Designing a minibinder for Penicillium nuclear transport factor 2

The surface we are looking at is a mostly helical patch on nuclear transport factor 2 from Penicillium. Aromatic and aliphatic side chains lie among charged ones, several of them acidic, and a few strand residues border the site. Our binder, a miniprotein of 69 residues, covers this patch mainly with its first helix.

Here is the target: MPGPDQSGPIAQEFLKFYYESLEGDRQNLAPLYRPESKLTYEGETLEGEELLKKIAGMPQVKRELVSVMSQSYENETAIMIMMHGHLLADDTHRMNFIHVFNLRRDAGGNYFVNNEMFQLVYNA

And here is the starting binder: MTEKERKRMKIEKKFIRFLIAQLKAQAKKPLSPEEEKQLIEIGEETFAKTKSPKEVDRKIFELFAKFQQ

Predicted structure:
């Protein structure tokens, strides 16, 4: 059953697409979500239309990926992605954030975002 | 090509690679480097012609299925 873990390449390409879309055209992110998808953003859990509105309304700033970890589970049908990044409000202000994704495969074999969590980190 | 179209193409190229990474994980036999290149090319060509992510997905899956026969 355990074969080569394919989560790393999938996670990397997913994050490249996700952040390019978030910085460019956020409507490209909508197909990643399902009615059951949930986003917890700074302690507020959203789904459906409110989830999509939150993503569309996120600040338009540069984001940098610092480190990424991923792990396959549920017989290779789910991937947990945890990344640490920098949010650059301007050239002199940098904030750390943690962004977590649970990708699951639908019946057609396509990964979608089942769960997502985002948190600014203030080095507490 | 307009600035908006360039941005859209950049995003779609990344989506194509994400889609292909998913297909590689599902493949019953490994894709060759040439087969992978052809999947990228058909995806990019289809988007350039149709501007339809749905058509891109359909064309890539169709070709992938042929490679897995």
């Amino acid at each position: 059953m355990p074969g080569p873990d394919q989560s790393g390449p999938i996670a990397q390409e997913f994050l490249k697409f996700y952040y390019e879309s978030l910085e460019g055209d956020r409507q490209n992110l909508a197909p990643l979500y399902r009615p059951e998808s949930k986003l917890t953003y700074e302690g507020e859990t959203l789904e459906g239309e409110e989830l999509l509105k939150k993503i569309a309304g996120m600040p338009q700033v540069k984001r940098e990926l610092v480190s990424v970890m991923s792990q396959s589970y549920e017989n290779e049908t789910a991937i947990m992605i945890m990344m640490h990044g920098h949010l650059l409000a301007d050239d002199t202000h940098r904030m750390n954030f943690i962004h977590v994704f649970n990708l699951r495969r639908d019946a057609g074999g396509n990964y979608f975002v089942n769960n997502e969590m985002f948190q600014l980190v203030y080095n507490a | 090509m307009t600035e908006k179209e360039r941005k859209r193409m950049k995003i779609e190229k990344k989506f194509i690679r994400f889609l292909i990474a998913q297909l590689k994980a599902q493949a019953k036999k490994p894709l060759s480097p040439e087969e992978e290149k052809q999947l990228i090319e058909i995806g990019e060509e289809t988007f350039a012609k149709t501007k339809s992510p749905k058509e891109v997905d359909r064309k890539i899956f169709e070709l992938f299925a042929k490679f897995q026969q």

All the structures are computed, and every effect on binding is judged from a prediction model's assessment of the interface, with nothing measured.

At the outset, binder K10 and K14 form salt bridges with target E20, while binder I11 and F15 lean on target F17. Further along, binder R17, F18 and A21 gather around target E13, and binder Q22 and Q26 reach the strand residues. Each round mutates the best design so far, which we call the template.

We begin with D57N, in the binder's third helix, where the aspartate just grazes target N110. The mutation is predicted to be harmful. The variant cannot be placed reliably on the target, so we can only suspect that the negative charge matters.

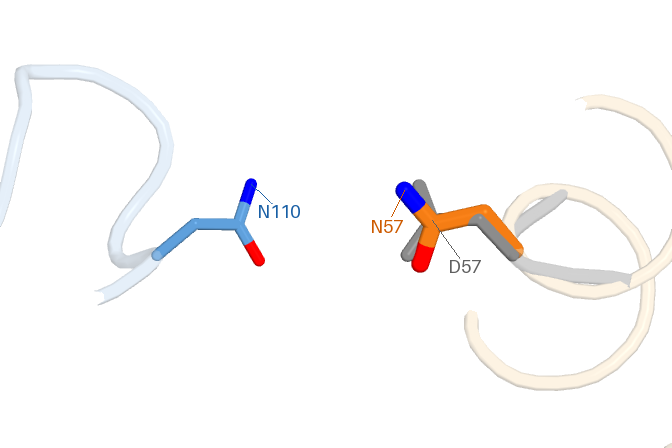
D57N is overlaid on the earlier pose near target N110, with the old side chain gray, the new one orange and the target's residues blue. These views use one predicted model apiece and draw its polar contacts as dashes; the text follows the consensus of the predictions, so the two can differ.

Round two tries R17K, on a first-helix arginine that rests against target E13. Predicted binding is reduced, and no dependable arrangement emerges. Lysine keeps the charge, so arginine's reach or its broad guanidinium group may be what counts.

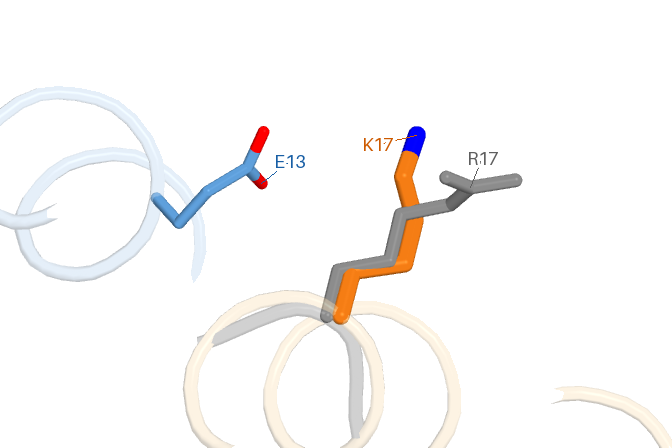
R17K is laid onto the earlier pose beside target E13.

Next comes L19S, at a first-helix leucine that only brushes target N110. This is predicted to be harmful, leaving the starting design as our template. The binder's placement becomes uncertain; perhaps a small polar serine supports the helix less well.

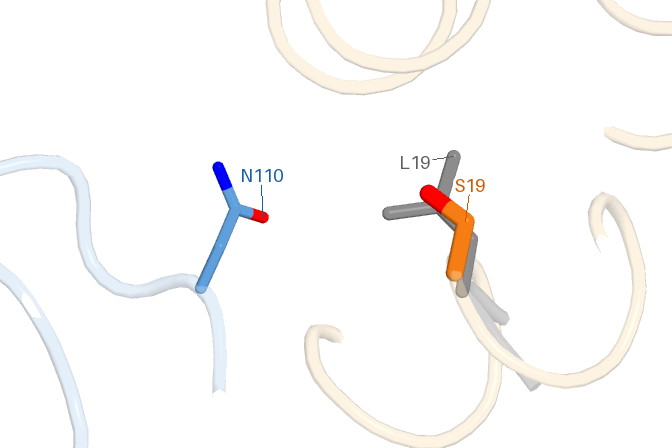
L19S is shown with target N110.

In round four, A27G changes a binder loop residue that has no lasting contact with the target. Predicted binding is greatly improved, and this becomes the template. Glycine makes no steady contact either, but binder I11 now reaches target G24, while binder K10 loses its salt bridge to target E20. Those shifts hardly explain the gain. Possibly glycine's backbone freedom lets the first helix settle better.

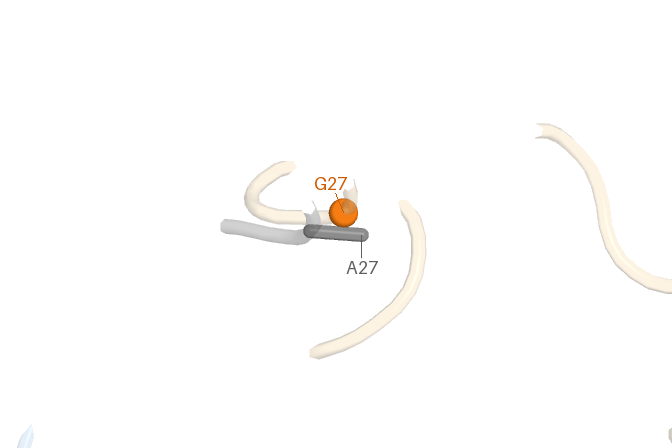
A27G is shown with no target residue near enough to draw.

Now consider Q22M. This first-helix glutamine lies against target Y111 and hydrogen-bonds to its backbone. The mutation is predicted to be very harmful, with no convincing bound position. Methionine is similar in length but lacks the amide, which points to the hydrogen bond as the likely loss.

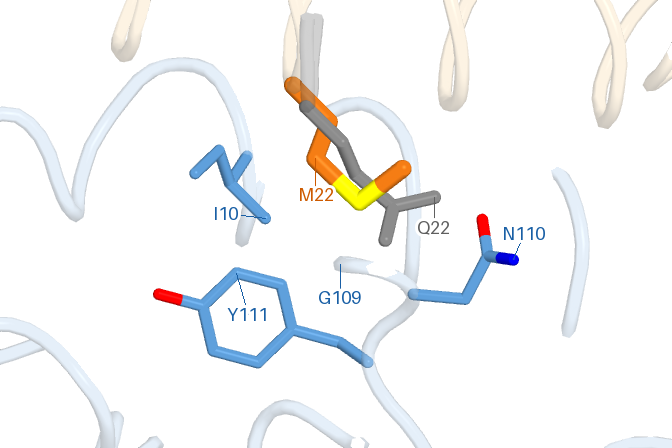
Q22M is overlaid on the earlier pose among target I10, G109, N110 and Y111.

Round six pairs K10R with D57A. In the template, binder K10 touches target E20, and binder D57 now hydrogen-bonds to target N110. Predicted binding is sharply reduced, and the complex is poorly defined. Alanine cannot make that side-chain bond, but either mutation could be responsible.

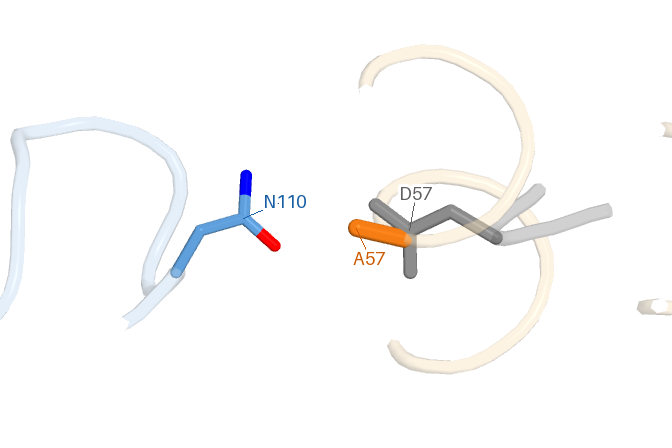
D57A appears beside target N110.

With I11F we turn to a first-helix isoleucine nestled among target F17, E20, S21, G24, D25 and N28. The change is predicted to be strongly harmful. We have no trustworthy pose, but a rigid ring may be too bulky for this niche.

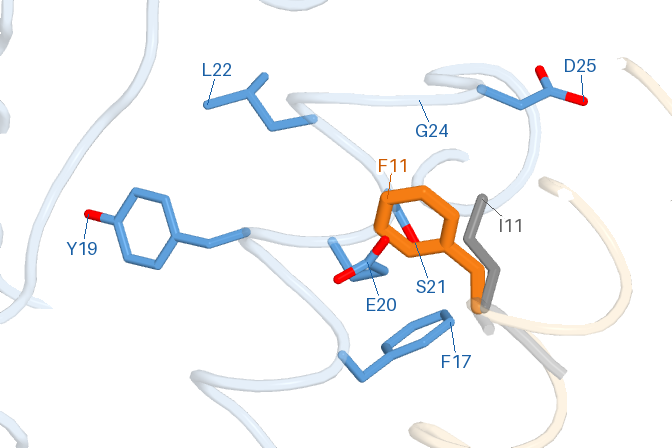
I11F is laid onto the earlier pose near target F17, E20, S21, G24 and D25.

Round eight, R17Y, returns to the arginine lying against target E13. Predicted binding is much reduced, and the docking is uncertain. A neutral ring is plausibly a poorer neighbor for glutamate.

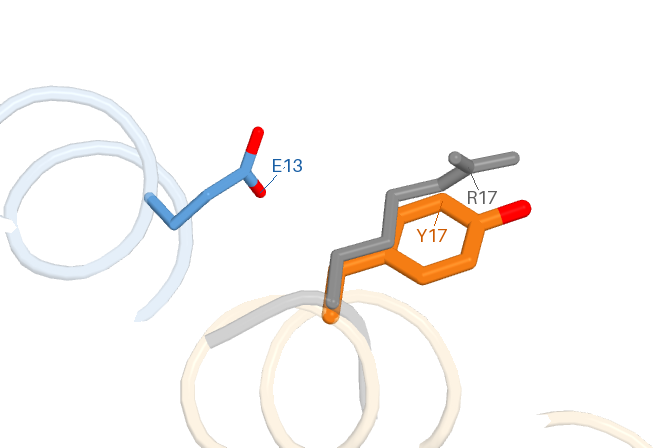
R17Y is shown next to target E13.

Then F18Y adds a hydroxyl to the first-helix ring that meets target E13 and F14. This is predicted to be very harmful, and the binder finds no reliable seat. The hydroxyl may crowd the site or be buried without a partner.

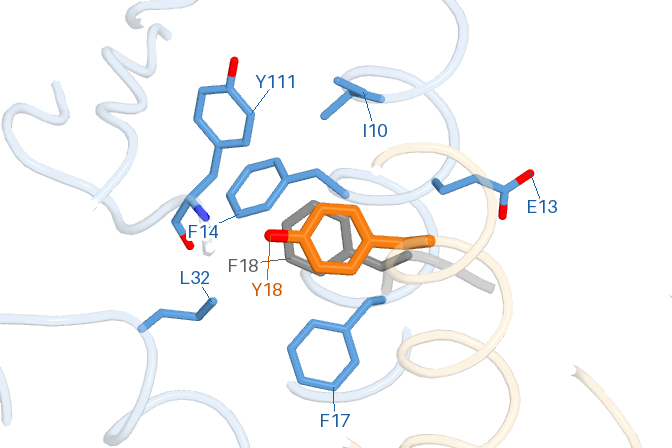
F18Y is overlaid on the earlier pose among target I10, E13, F14, F17, L32 and Y111.

In round ten, R17L puts leucine where arginine contacts target E13. Predicted binding is greatly reduced, so the template still carries only A27G. The new contacts are unresolved, though losing both length and charge is a reasonable explanation.

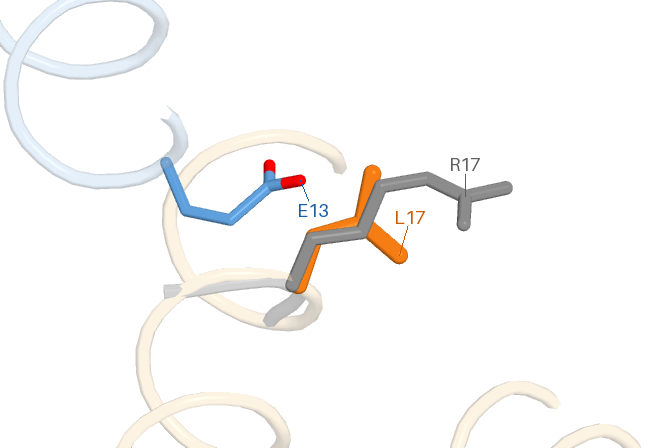
R17L is superimposed on the earlier pose by target E13.

Next, F15R replaces a first-helix phenylalanine that sits against target F17. The mutation is predicted to be very helpful, and we carry it forward. Arginine keeps that contact, and the salt bridge from binder K10 to target E20 returns. Arginine can lie along an aromatic ring while keeping its charge near water, and it may also suit this rather acidic patch.

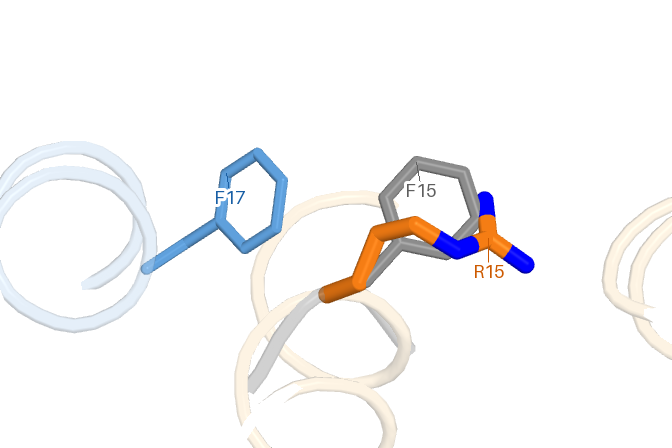
F15R is shown with target F17.

Round twelve, R15L, swaps that new arginine on target F17 for leucine. Predicted binding is heavily reduced, with no settled pose. Hydrophobicity alone does not appear to be what this position needs.

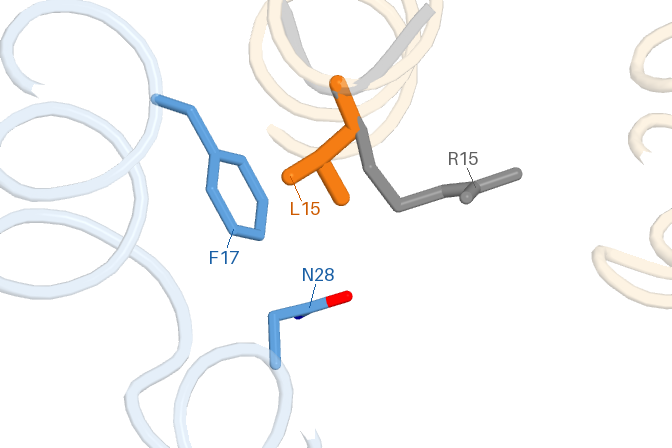
R15L is laid onto the earlier pose near target F17 and N28.

Now take F18N and A21I together. Binder F18 contacts target E13 and F14, while binder A21, a helical turn away, meets target I10 and E13. The pair is predicted to be very harmful and leaves the placement in doubt. Asparagine might leave a gap, or isoleucine might crowd a close approach; we cannot separate the two.

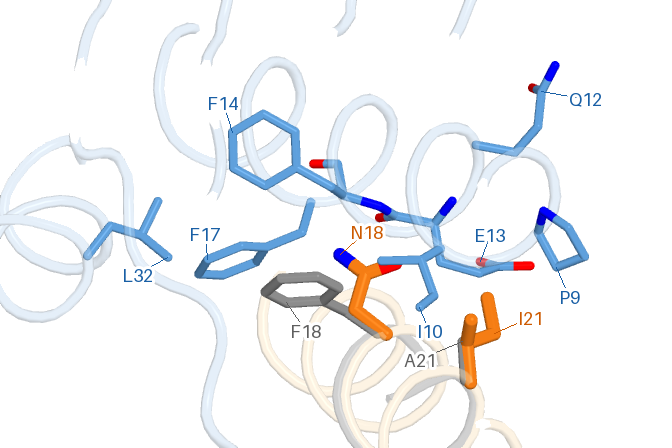
F18N and A21I are overlaid on the earlier pose, with target residues including I10, E13 and F14.

Round fourteen tests F18R alone, at that same ring against target E13 and F14. Predicted binding is sharply reduced, and no clear complex forms in the model. Despite the nearby glutamate, this spot seems to prefer a nonpolar side chain.

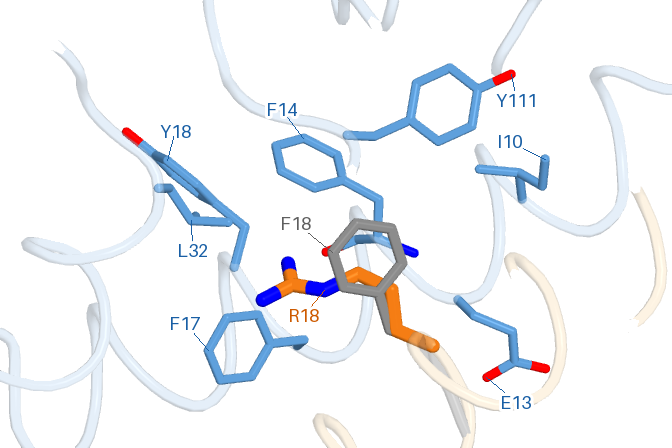
F18R is superimposed on the earlier pose near target I10, E13, F14, F17 and L32.

Our next pair is K14A and R17M. Binder K14 lies along target K16, F17 and E20, forming a salt bridge with the glutamate, and binder R17 touches target E13. Together the mutations are predicted to be strongly harmful. The pose is unreliable, but removing positive charge opposite two glutamates is a plausible cause.

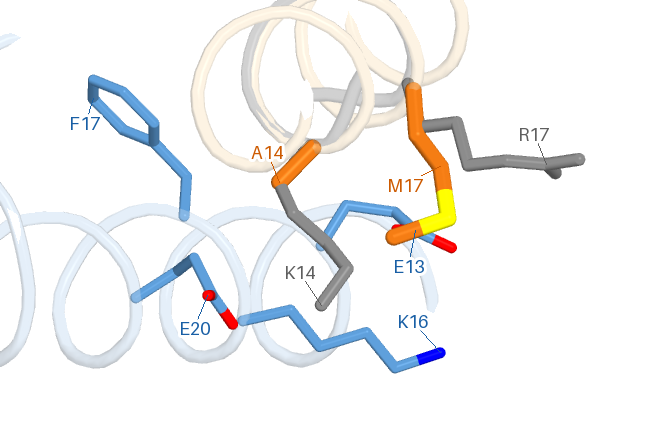
K14A and R17M are laid onto the earlier pose with target E13, K16, F17 and E20.

Round sixteen combines K14A with R15A, changing the lysine that pairs with target E20 and the arginine resting on target F17. Predicted binding is greatly reduced. Both alanines still touch target F17, but binder position 14 loses target K16 and E20, salt bridge included. Touching the ring is apparently not enough, although we cannot divide the cost between the mutations.

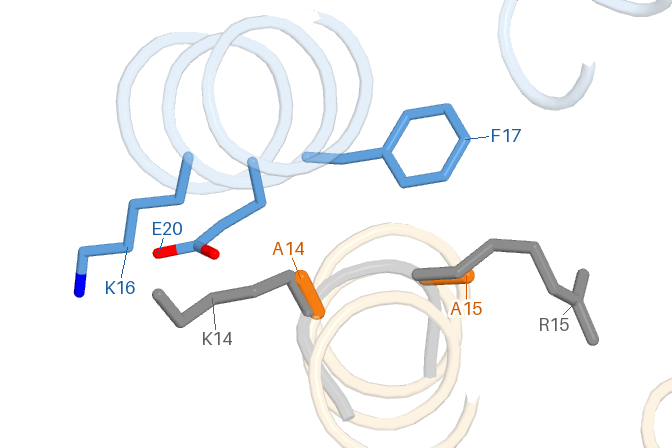
K14A and R15A appear with target K16, F17 and E20.

Round seventeen brings R8Q in the first helix and F61K in the third, where neither old residue keeps contact with the target. Predicted binding is improved, and both join the template. Binder Q8 settles against target D25 and hydrogen-bonds to it and to target N28, while binder K61 hydrogen-bonds to target N110. Either or both of these polar additions could account for the gain.

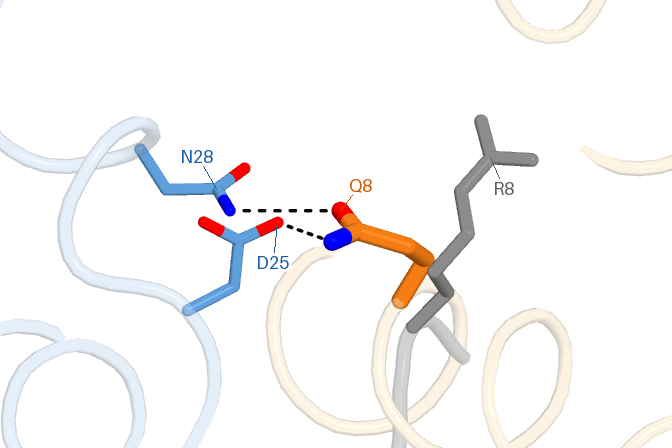
R8Q is shown beside target D25 and N28.

That makes the best design of the series the one carrying R8Q, F15R, A27G and F61K. Its interface is modelled with confidence, and its predicted binding is greatly improved over the start.

Its sequence is: MTEKERKQMKIEKKRIRFLIAQLKAQGKKPLSPEEEKQLIEIGEETFAKTKSPKEVDRKIKELFAKFQQ

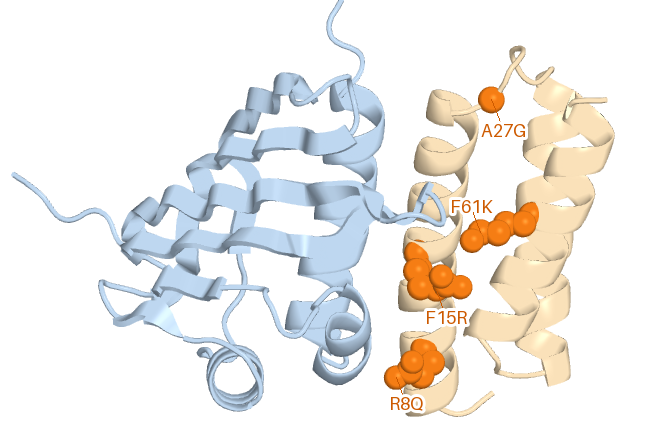
The whole final complex shows the target in pale blue and the binder in pale orange, with side chains that differ from the start as orange spheres.

So what does this target want? The predictions favor a helix with closely fitted nonpolar side chains: isoleucine at binder position 11, beside target F17 and S21, and phenylalanine at 18, against target I10, E13 and F14. Around them they favor long, positive side chains, with arginine at 15 on target F17, arginine at 17 by target E13 and, on evidence from paired mutations only, lysines at 10 and 14 facing target E20.

Toward the edges, they favor hydrogen bonds, from binder Q22 to the backbone of target Y111 and, tested together, from binder Q8 to target D25 and N28 and from binder K61 to target N110. Away from the main contacts, they favor glycine at binder position 27 and keeping L19 and D57. They argue against a ring at 11, added polarity at 18, leucine at 15 and losing the amide at 22. And at 17, even a swap as mild as arginine to lysine is predicted to cost binding.